A nanobody against the tRNA-binding domain of methionine–tRNA ligase

The surface this nanobody covers is a patch of short strands and loops, with exposed leucines and methionines set among lysines and a run of aspartates. It belongs to the tRNA-binding domain of methionine–tRNA ligase from Clostridium acetobutylicum. Every structure and outcome here is a computer prediction, and none has been measured in an assay.

The target sequence is DVDKLDLRVVKVLECEPVKKSKKLLKLKVELGGEERQVLSGISQFYKPEDLIGKKVVLVANLKPAKLMGQLSQGMILAVATDDDSKLYTLDIPEDIPTGSIVR

The starting nanobody is QVQLVESGGGSVQAGGSLRLSCAASGSISSFNAMAWFRQAPGKGREGVAVIDSDGTFADAVKGRFTISQDNAKNTLYLQMNSLKPEDTAMYYCAATTRRFSLYLFSRLDNWDYWGQGTQVTVSS

In silico complex, binder last:
């Protein structure tokens, strides 16, 4: 049995900054009919209103972790320049359903 | 040169508490992040908690350990409460100047500097 990354399309339903963190956003995402809470360190590059409604890519099979005491059930994929001056999520067109597998 | 020296380990009964300290020879504000790792006999080194220079922290933990730092004293702390025998391990301080996702802090290749460790033993 081979463990593989499970990459799925999700839609951002809710997004808010995390108190006392300059980097974290707390997201509620929809994954093929279920919701998950996910913490992402992209707040220096995205405001909540920029993310709500977007479809992005989630690593869906990571062990949960706590960031600033908040449970995170996955990691949003992003690309960044080596100096971290630019960062972008991997954006998915609206006509692809949430829960779709990235292959 | 950067040196990290851990202290505060020792033996404690289950349910007890310990506070680990990690003293740095240089300013800890120059690091992007610092972390505590642990390694039980026969097992790999695993991340316990991480804190970055902005105070954002993460852990894989069940709510019993708290990481913090004091820039004026150049010291990283780990407050360990409600200790259990499975917490018995060598505990290591680590630091890096590189940026990375805090969700992935347990990846050993993120960390440039390591202390020599302090032993924590929890008896039942």

Residues are numbered sequentially along each chain, without an antibody numbering scheme. Each step makes one or more swaps in the nanobody and compares the result with the parent sequence, the best design up to that point. At the outset, the binder's CDR2 lies along target residues Lys66 to Met68 and reaches Ser21 and Lys23, while its CDR3 meets target Leu62, Met75 and Asp84, among others.

Is it true that Ser101→His would impair recognition of the target? No, predicted recognition stays about the same. Serine at this CDR3 position only grazes target Met75, whereas the larger histidine ring rests against it. The added contact brings no clear benefit on its own, and the parent sequence is kept.

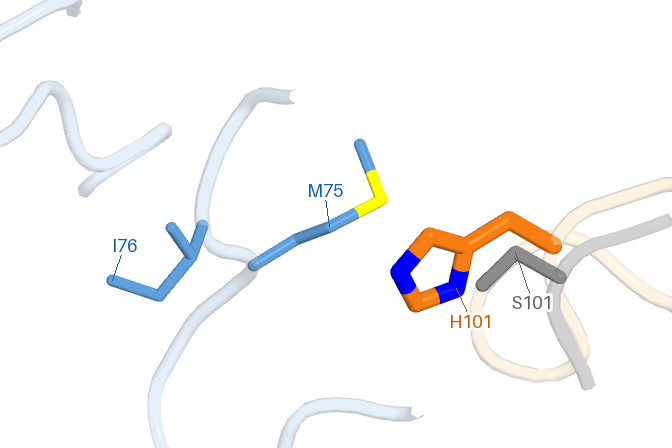
Ser101→His beside target Met75 and Ile76, with the old side chain in gray, the new one in orange and target residues in blue. Throughout, dashed lines are the polar contacts of just the one model drawn; a bond that most other predictions lack is treated as absent in the text.

Does Thr56→Asp enhance affinity, reduce it or leave it alone? It enhances predicted affinity. The CDR2 threonine hydrogen-bonds to target Ser21 and lies against target Leu24 and Met68. Aspartate gives up Leu24 but keeps the other two partners and adds a salt bridge to target Lys23. A negative side chain plausibly suits this lysine-rich loop, and Asp56 enters the parent sequence.

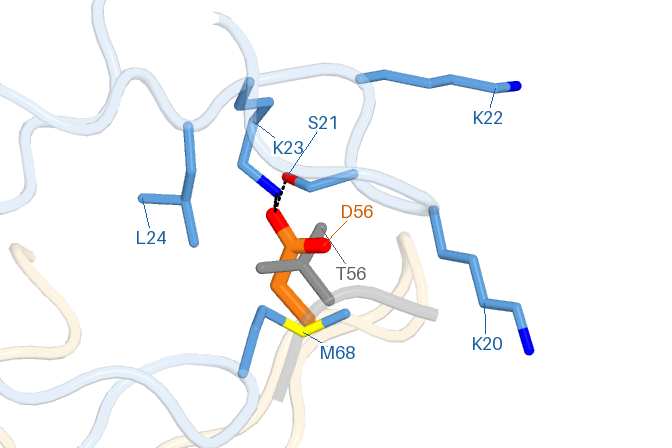
Thr56→Asp with target Ser21, Lys23, Leu24 and Met68.

Is Gly55→Tyr/Leu104→Tyr a gain-of-affinity change? No, the prediction is far worse, and the nanobody can no longer be placed reliably on the target. In the parent sequence, Gly55 of CDR2 just brushes target Met68, and Leu104 of CDR3 sits against target Met75. Either bulky ring might disturb the fit, but this step cannot separate them. Both are dropped.

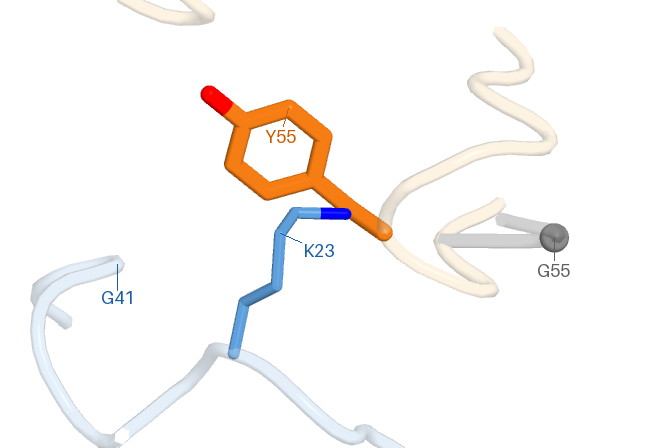
Gly55→Tyr, laid onto the earlier design's pose, with target Lys23 and Gly41.

Would Asp56→Gly impair recognition? Yes, predicted recognition is severely impaired, with no dependable binding pose. Glycine has no side chain to replace aspartate's contacts with target Ser21, Lys23 and Met68, and it may also loosen the CDR2 loop. Asp56 stays.

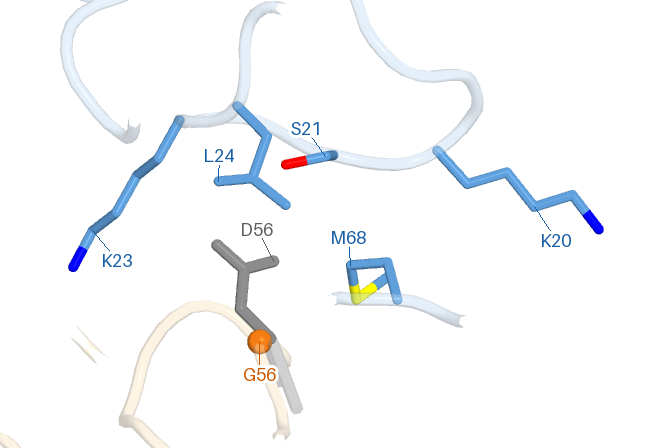
Asp56→Gly with target Ser21, Lys23, Leu24 and Met68.

Should Leu104→Gly be classed as enhancing, reducing or neutral? It reduces predicted affinity and is discarded. Leucine's contact with target Met75 disappears, and the binder's neighbouring Tyr103 loses its packing against target Leu62 and its hydrogen bonds to the backbone of target Lys63 and Ser72. New links from binder Asp54 to target Lys22 and from binder Arg99 to target Asp82 do not compensate. The side chain at 104 seems both to cover the methionine and to steady the loop.

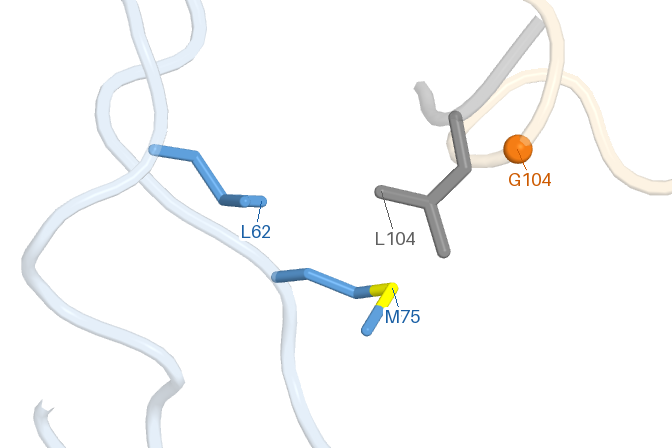
Leu104→Gly with target Leu62 and Met75.

Does Leu104→Pro bring a gain in affinity? No, predicted affinity is essentially unchanged. Proline's nonpolar ring still meets target Met75, which may be why it is tolerated where glycine is not. Binder Tyr103 trades hydrogen bonds to the backbone of target Ser72 and Gly74 for contact with target Leu67. The parent sequence keeps leucine.

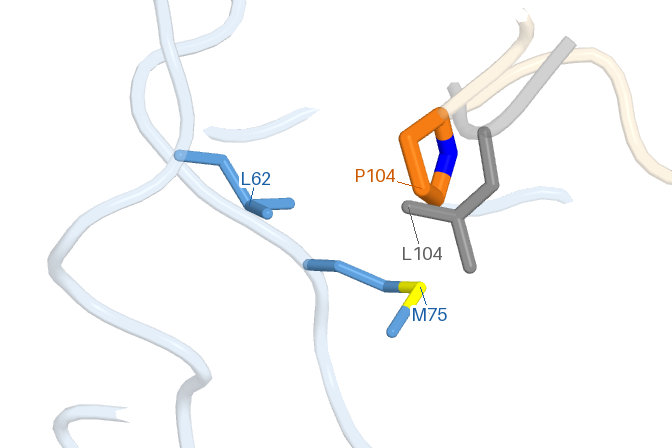
Leu104→Pro with target Leu62 and Met75.

Is it true that Asp56→Ser would weaken recognition? It is, and the predicted loss is large. Serine preserves the hydrogen bond to target Ser21 but loses the salt bridge to target Lys23 and the packing against Ser21 and Met68. Although binder Asp54 now leans on Lys23, a small hydroxyl side chain at 56 appears to be insufficient. The swap is rejected.

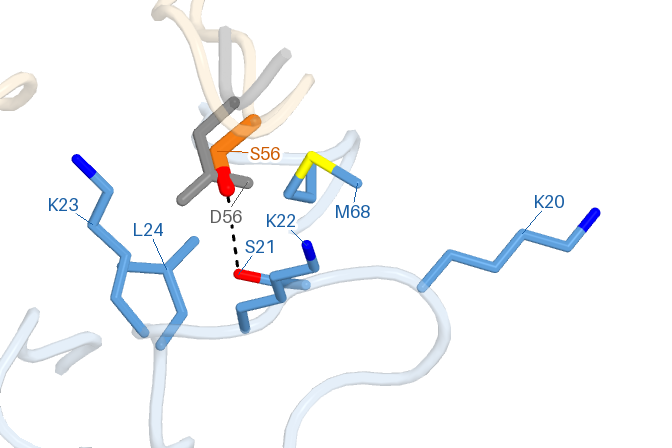
Asp56→Ser with target Ser21, Lys23, Leu24 and Met68.

Which way does Arg99→Lys/Ser101→His move affinity, if at all? Predicted affinity rises, and both CDR3 swaps are carried forward. Lysine keeps arginine's salt bridge and packing with target Asp84 and adds a hydrogen bond to the backbone of target Asp82. Histidine again settles against target Met75, and binder Leu102 gains contact with target Leu67. Histidine alone made little difference, but lysine is not tried without it, so the gain belongs to the pair.

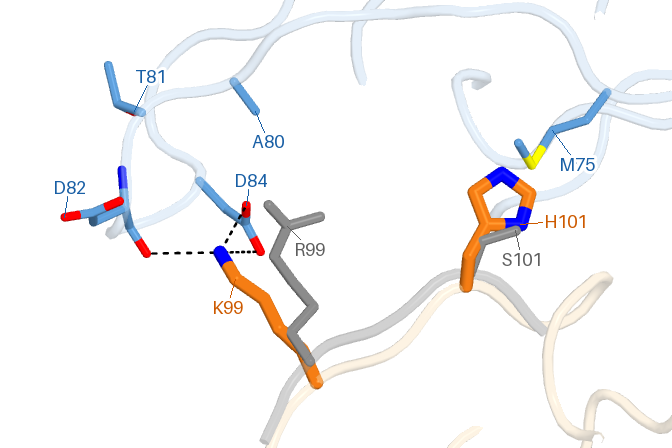
Arg99→Lys/Ser101→His with target Met75, Thr81, Asp82 and Asp84.

Is Asp54→Ser a gain-of-affinity swap? No, predicted affinity holds about level, and the parent sequence stands. This CDR2 aspartate forms a salt bridge with target Lys23, which serine hardly reaches. Binder Asp56 loses its own bridge to that lysine too. The mild outcome suggests that these charge pairs are individually dispensable, so the value of Asp56 probably goes beyond its salt bridge.

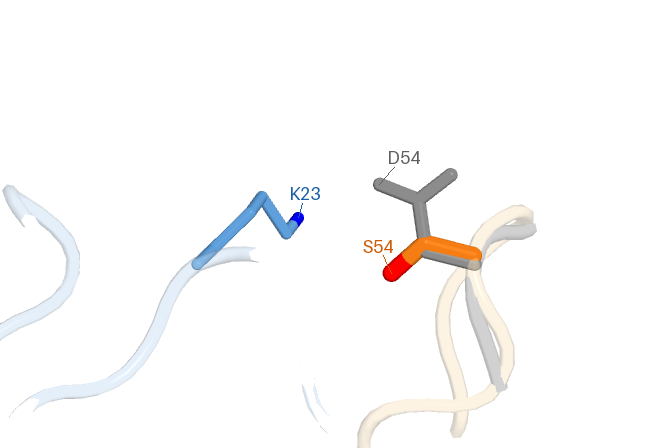
Asp54→Ser with target Lys23.

Would the reversion Asp56→Thr impair recognition? Yes, predicted recognition falls sharply. Threonine lies against target Leu24 and Met68 but makes neither the hydrogen bond to target Ser21 nor the salt bridge to target Lys23. Over in CDR3, Leu102 loses target Leu67 while Tyr103 picks up target Lys63. Aspartate again seems the better match for this polar loop and is retained.

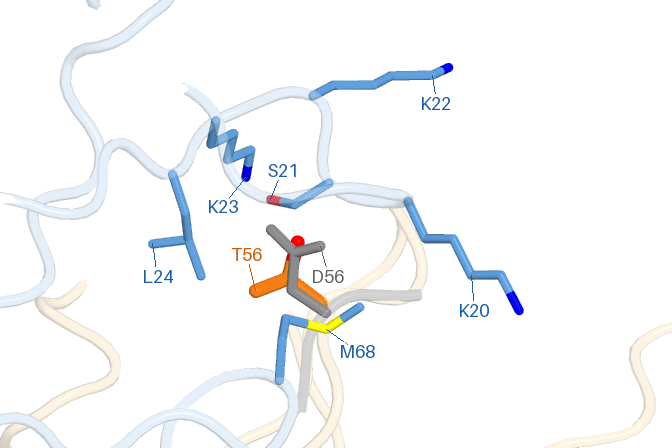
Asp56→Thr with target Ser21, Lys23, Leu24 and Met68.

Is Tyr103→His affinity-enhancing, affinity-reducing or neutral? It is predicted to be roughly neutral. This CDR3 tyrosine nestles against target Leu62, Ala65, Ser72 and Gly74 and hydrogen-bonds to the backbone of target Lys63, Ser72 and Gly74. Histidine loses Ala65 but keeps the other packing and still hydrogen-bonds to all three partners. A smaller polar ring can apparently do much the same job, though tyrosine remains in the parent sequence.

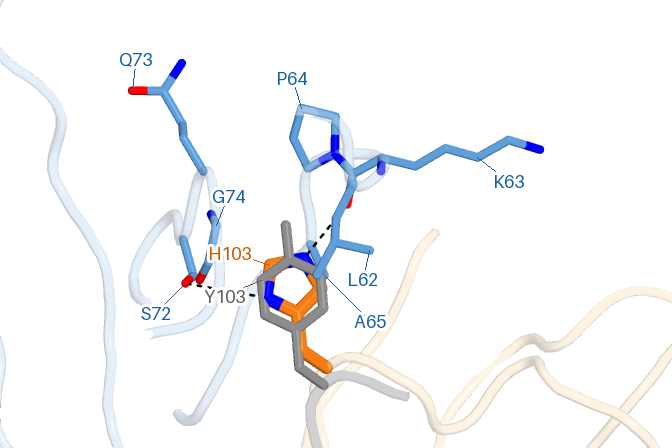
Tyr103→His with target Leu62, Lys63, Ala65, Ser72 and Gly74.

Does Leu102→Trp increase affinity? No, it lowers predicted affinity and is set aside. Tryptophan touches target Leu67 as leucine does, but contacts shift around it. Binder Tyr103 gains target Lys63 and Met75, while the binder's framework residue Val61 loses target Pro64 and Ala65, and its Lys99 no longer packs against target Asp84. The large ring may be nudging the nanobody out of its seat.

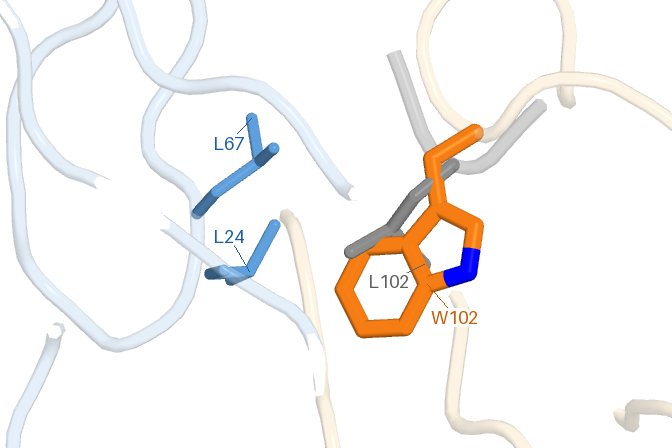
Leu102→Trp with target Leu24 and Leu67.

Is it true that Asp59→Lys would impair recognition? No, predicted recognition improves, and Lys59 joins the parent sequence. At the end of CDR2, either residue makes the same backbone-to-backbone hydrogen bond with target Lys66. Elsewhere, binder Tyr103 gains packing against target Lys63 and binder Lys99 loses packing against target Asp84. These contacts do not explain the gain, and charge alone would hardly recommend placing one lysine near another.

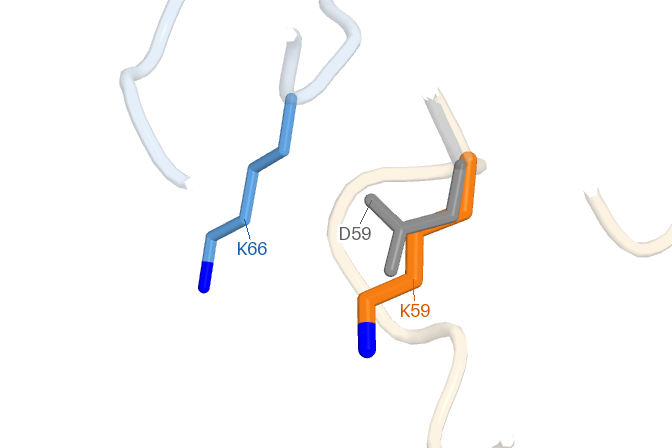
Asp59→Lys with target Lys66.

Where does Asp56→Asn/Phe57→Ile fall: enhancing, reducing or neutral? It reduces predicted affinity, so neither CDR2 swap is kept. Asparagine holds on to target Ser21 and Met68 but has no charge to pair with target Lys23. Isoleucine keeps the backbone hydrogen bond to Met68 but loses the packing that the phenylalanine ring provides. Either loss, or both, could be responsible.

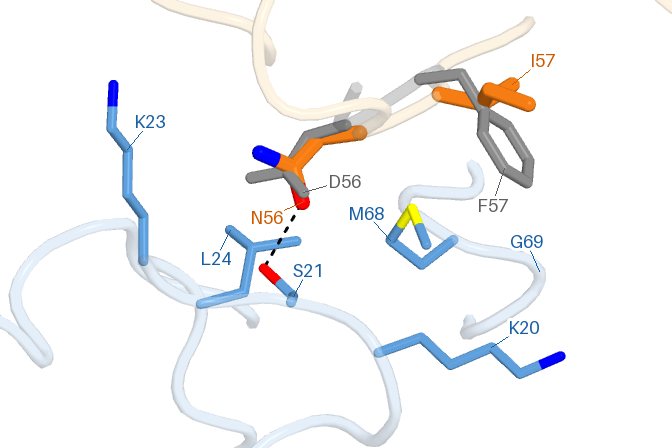
Asp56→Asn/Phe57→Ile with target Ser21, Lys23 and Met68.

Is Leu102→Asn a gain-of-affinity swap? No, the predicted outcome is much worse, with no trustworthy pose for the complex. Leucine offers target Leu67 a nonpolar partner, and a polar amide of similar size is presumably a poor substitute. Together with the tryptophan result, this suggests that both hydrophobicity and moderate size matter here. Leu102 stays.

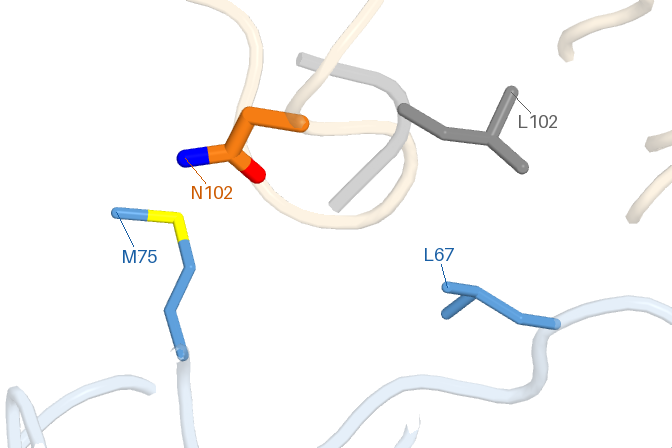
Leu102→Asn, laid onto the earlier design's pose, with target Leu67 and Met75.

Would Gly55→Phe harm recognition? Yes, predicted recognition deteriorates greatly, and the pose becomes uncertain. Glycine has only a glancing contact with target Met68, so there is little direct interaction to lose. The ring may crowd the site or distort the CDR2 turn. The parent sequence is unchanged.

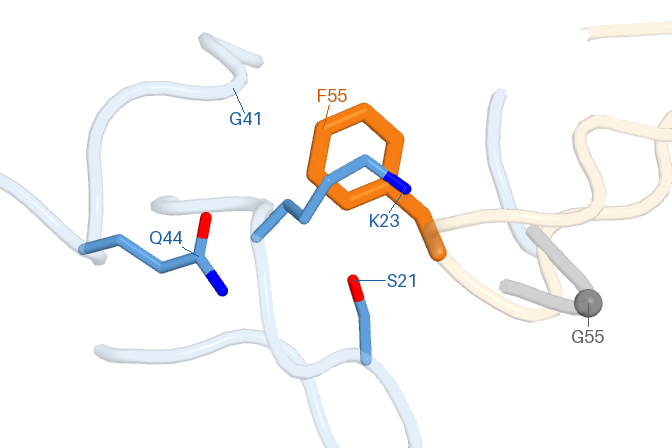
Gly55→Phe, laid onto the earlier design's pose, with target Ser21, Lys23, Gly41 and Gln44.

Does Gly55→Ser count as enhancing, reducing or neutral? It strongly reduces predicted affinity, again leaving no reliable pose. Since even a small side chain fares badly, bulk alone is an unlikely explanation. Glycine can adopt backbone angles that are costly for other residues, and the turn between binder Asp54 and Asp56 may depend on that freedom. Gly55 is kept.

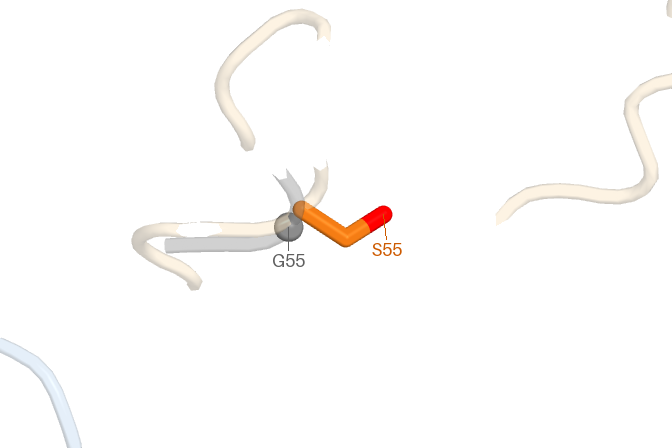
Gly55→Ser, laid onto the earlier design's pose, with no target residue close enough to be drawn.

Does Asp54→Ala yield a gain in affinity? No, predicted affinity is much the same, and the swap is not adopted. Alanine replaces the salt bridge to target Lys23 with simple packing, and binder Asp56 again loses its bridge to that lysine. As with serine, position 54 appears able to do without a charge.

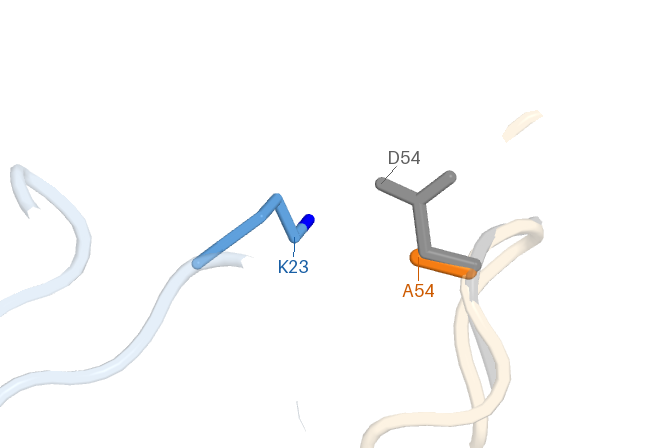
Asp54→Ala with target Lys23.

Is it true that Lys99→Arg would impair recognition? No, predicted recognition stays steady. Both side chains form a salt bridge with target Asp84 and hydrogen-bond to the backbone of target Thr81 and Asp82, and arginine also rests against Asp82. Either positive residue seems to suit this acidic loop, which cautions against crediting lysine alone for the earlier paired gain. Lys99 remains.

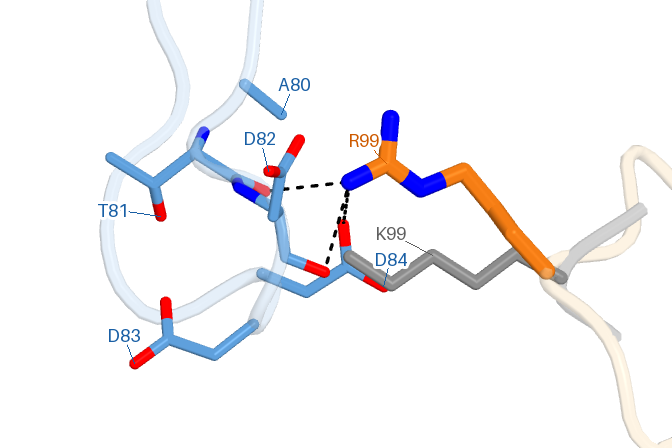
Lys99→Arg with target Thr81, Asp82 and Asp84.

The best design overall carries Thr56→Asp/Asp59→Lys/Arg99→Lys/Ser101→His. It is predicted to bind far better than the starting nanobody, and its interface is modelled with confidence.

Its sequence is QVQLVESGGGSVQAGGSLRLSCAASGSISSFNAMAWFRQAPGKGREGVAVIDSDGDFAKAVKGRFTISQDNAKNTLYLQMNSLKPEDTAMYYCAATTRKFHLYLFSRLDNWDYWGQGTQVTVSS

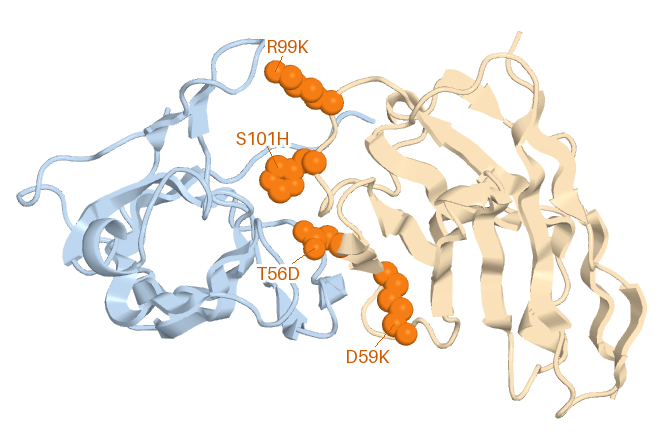
The final complex, with the target in pale blue, the binder in pale orange and the side chains that differ from the start as orange spheres.

In the binder's CDR2, the predictions favor aspartate at 56, facing target Ser21, Lys23 and Met68, and glycine just before it. Binder residues 57 and 59 pair through their backbones with target Met68 and Lys66. Phe57 also covers the methionine, and lysine is preferred to aspartate at 59 for reasons that remain unclear. Binder Asp52 and Asp54 both pair with target Lys23, but 54 also accepts serine or alanine.

In CDR3, the predictions favor a positive side chain at 99 for target Asp84, leucine at 102 for target Leu67, and a hydrogen-bonding ring, tyrosine or histidine, at 103 for the site between target Leu62 and Gly74. Target Met75 is covered by histidine at 101, which helps as part of a pair, and by a nonpolar residue at 104, either leucine or proline. The predictions argue against adding a side chain at 55, putting glycine, serine or threonine at 56, making 102 polar or very bulky, and stripping 104 down to glycine.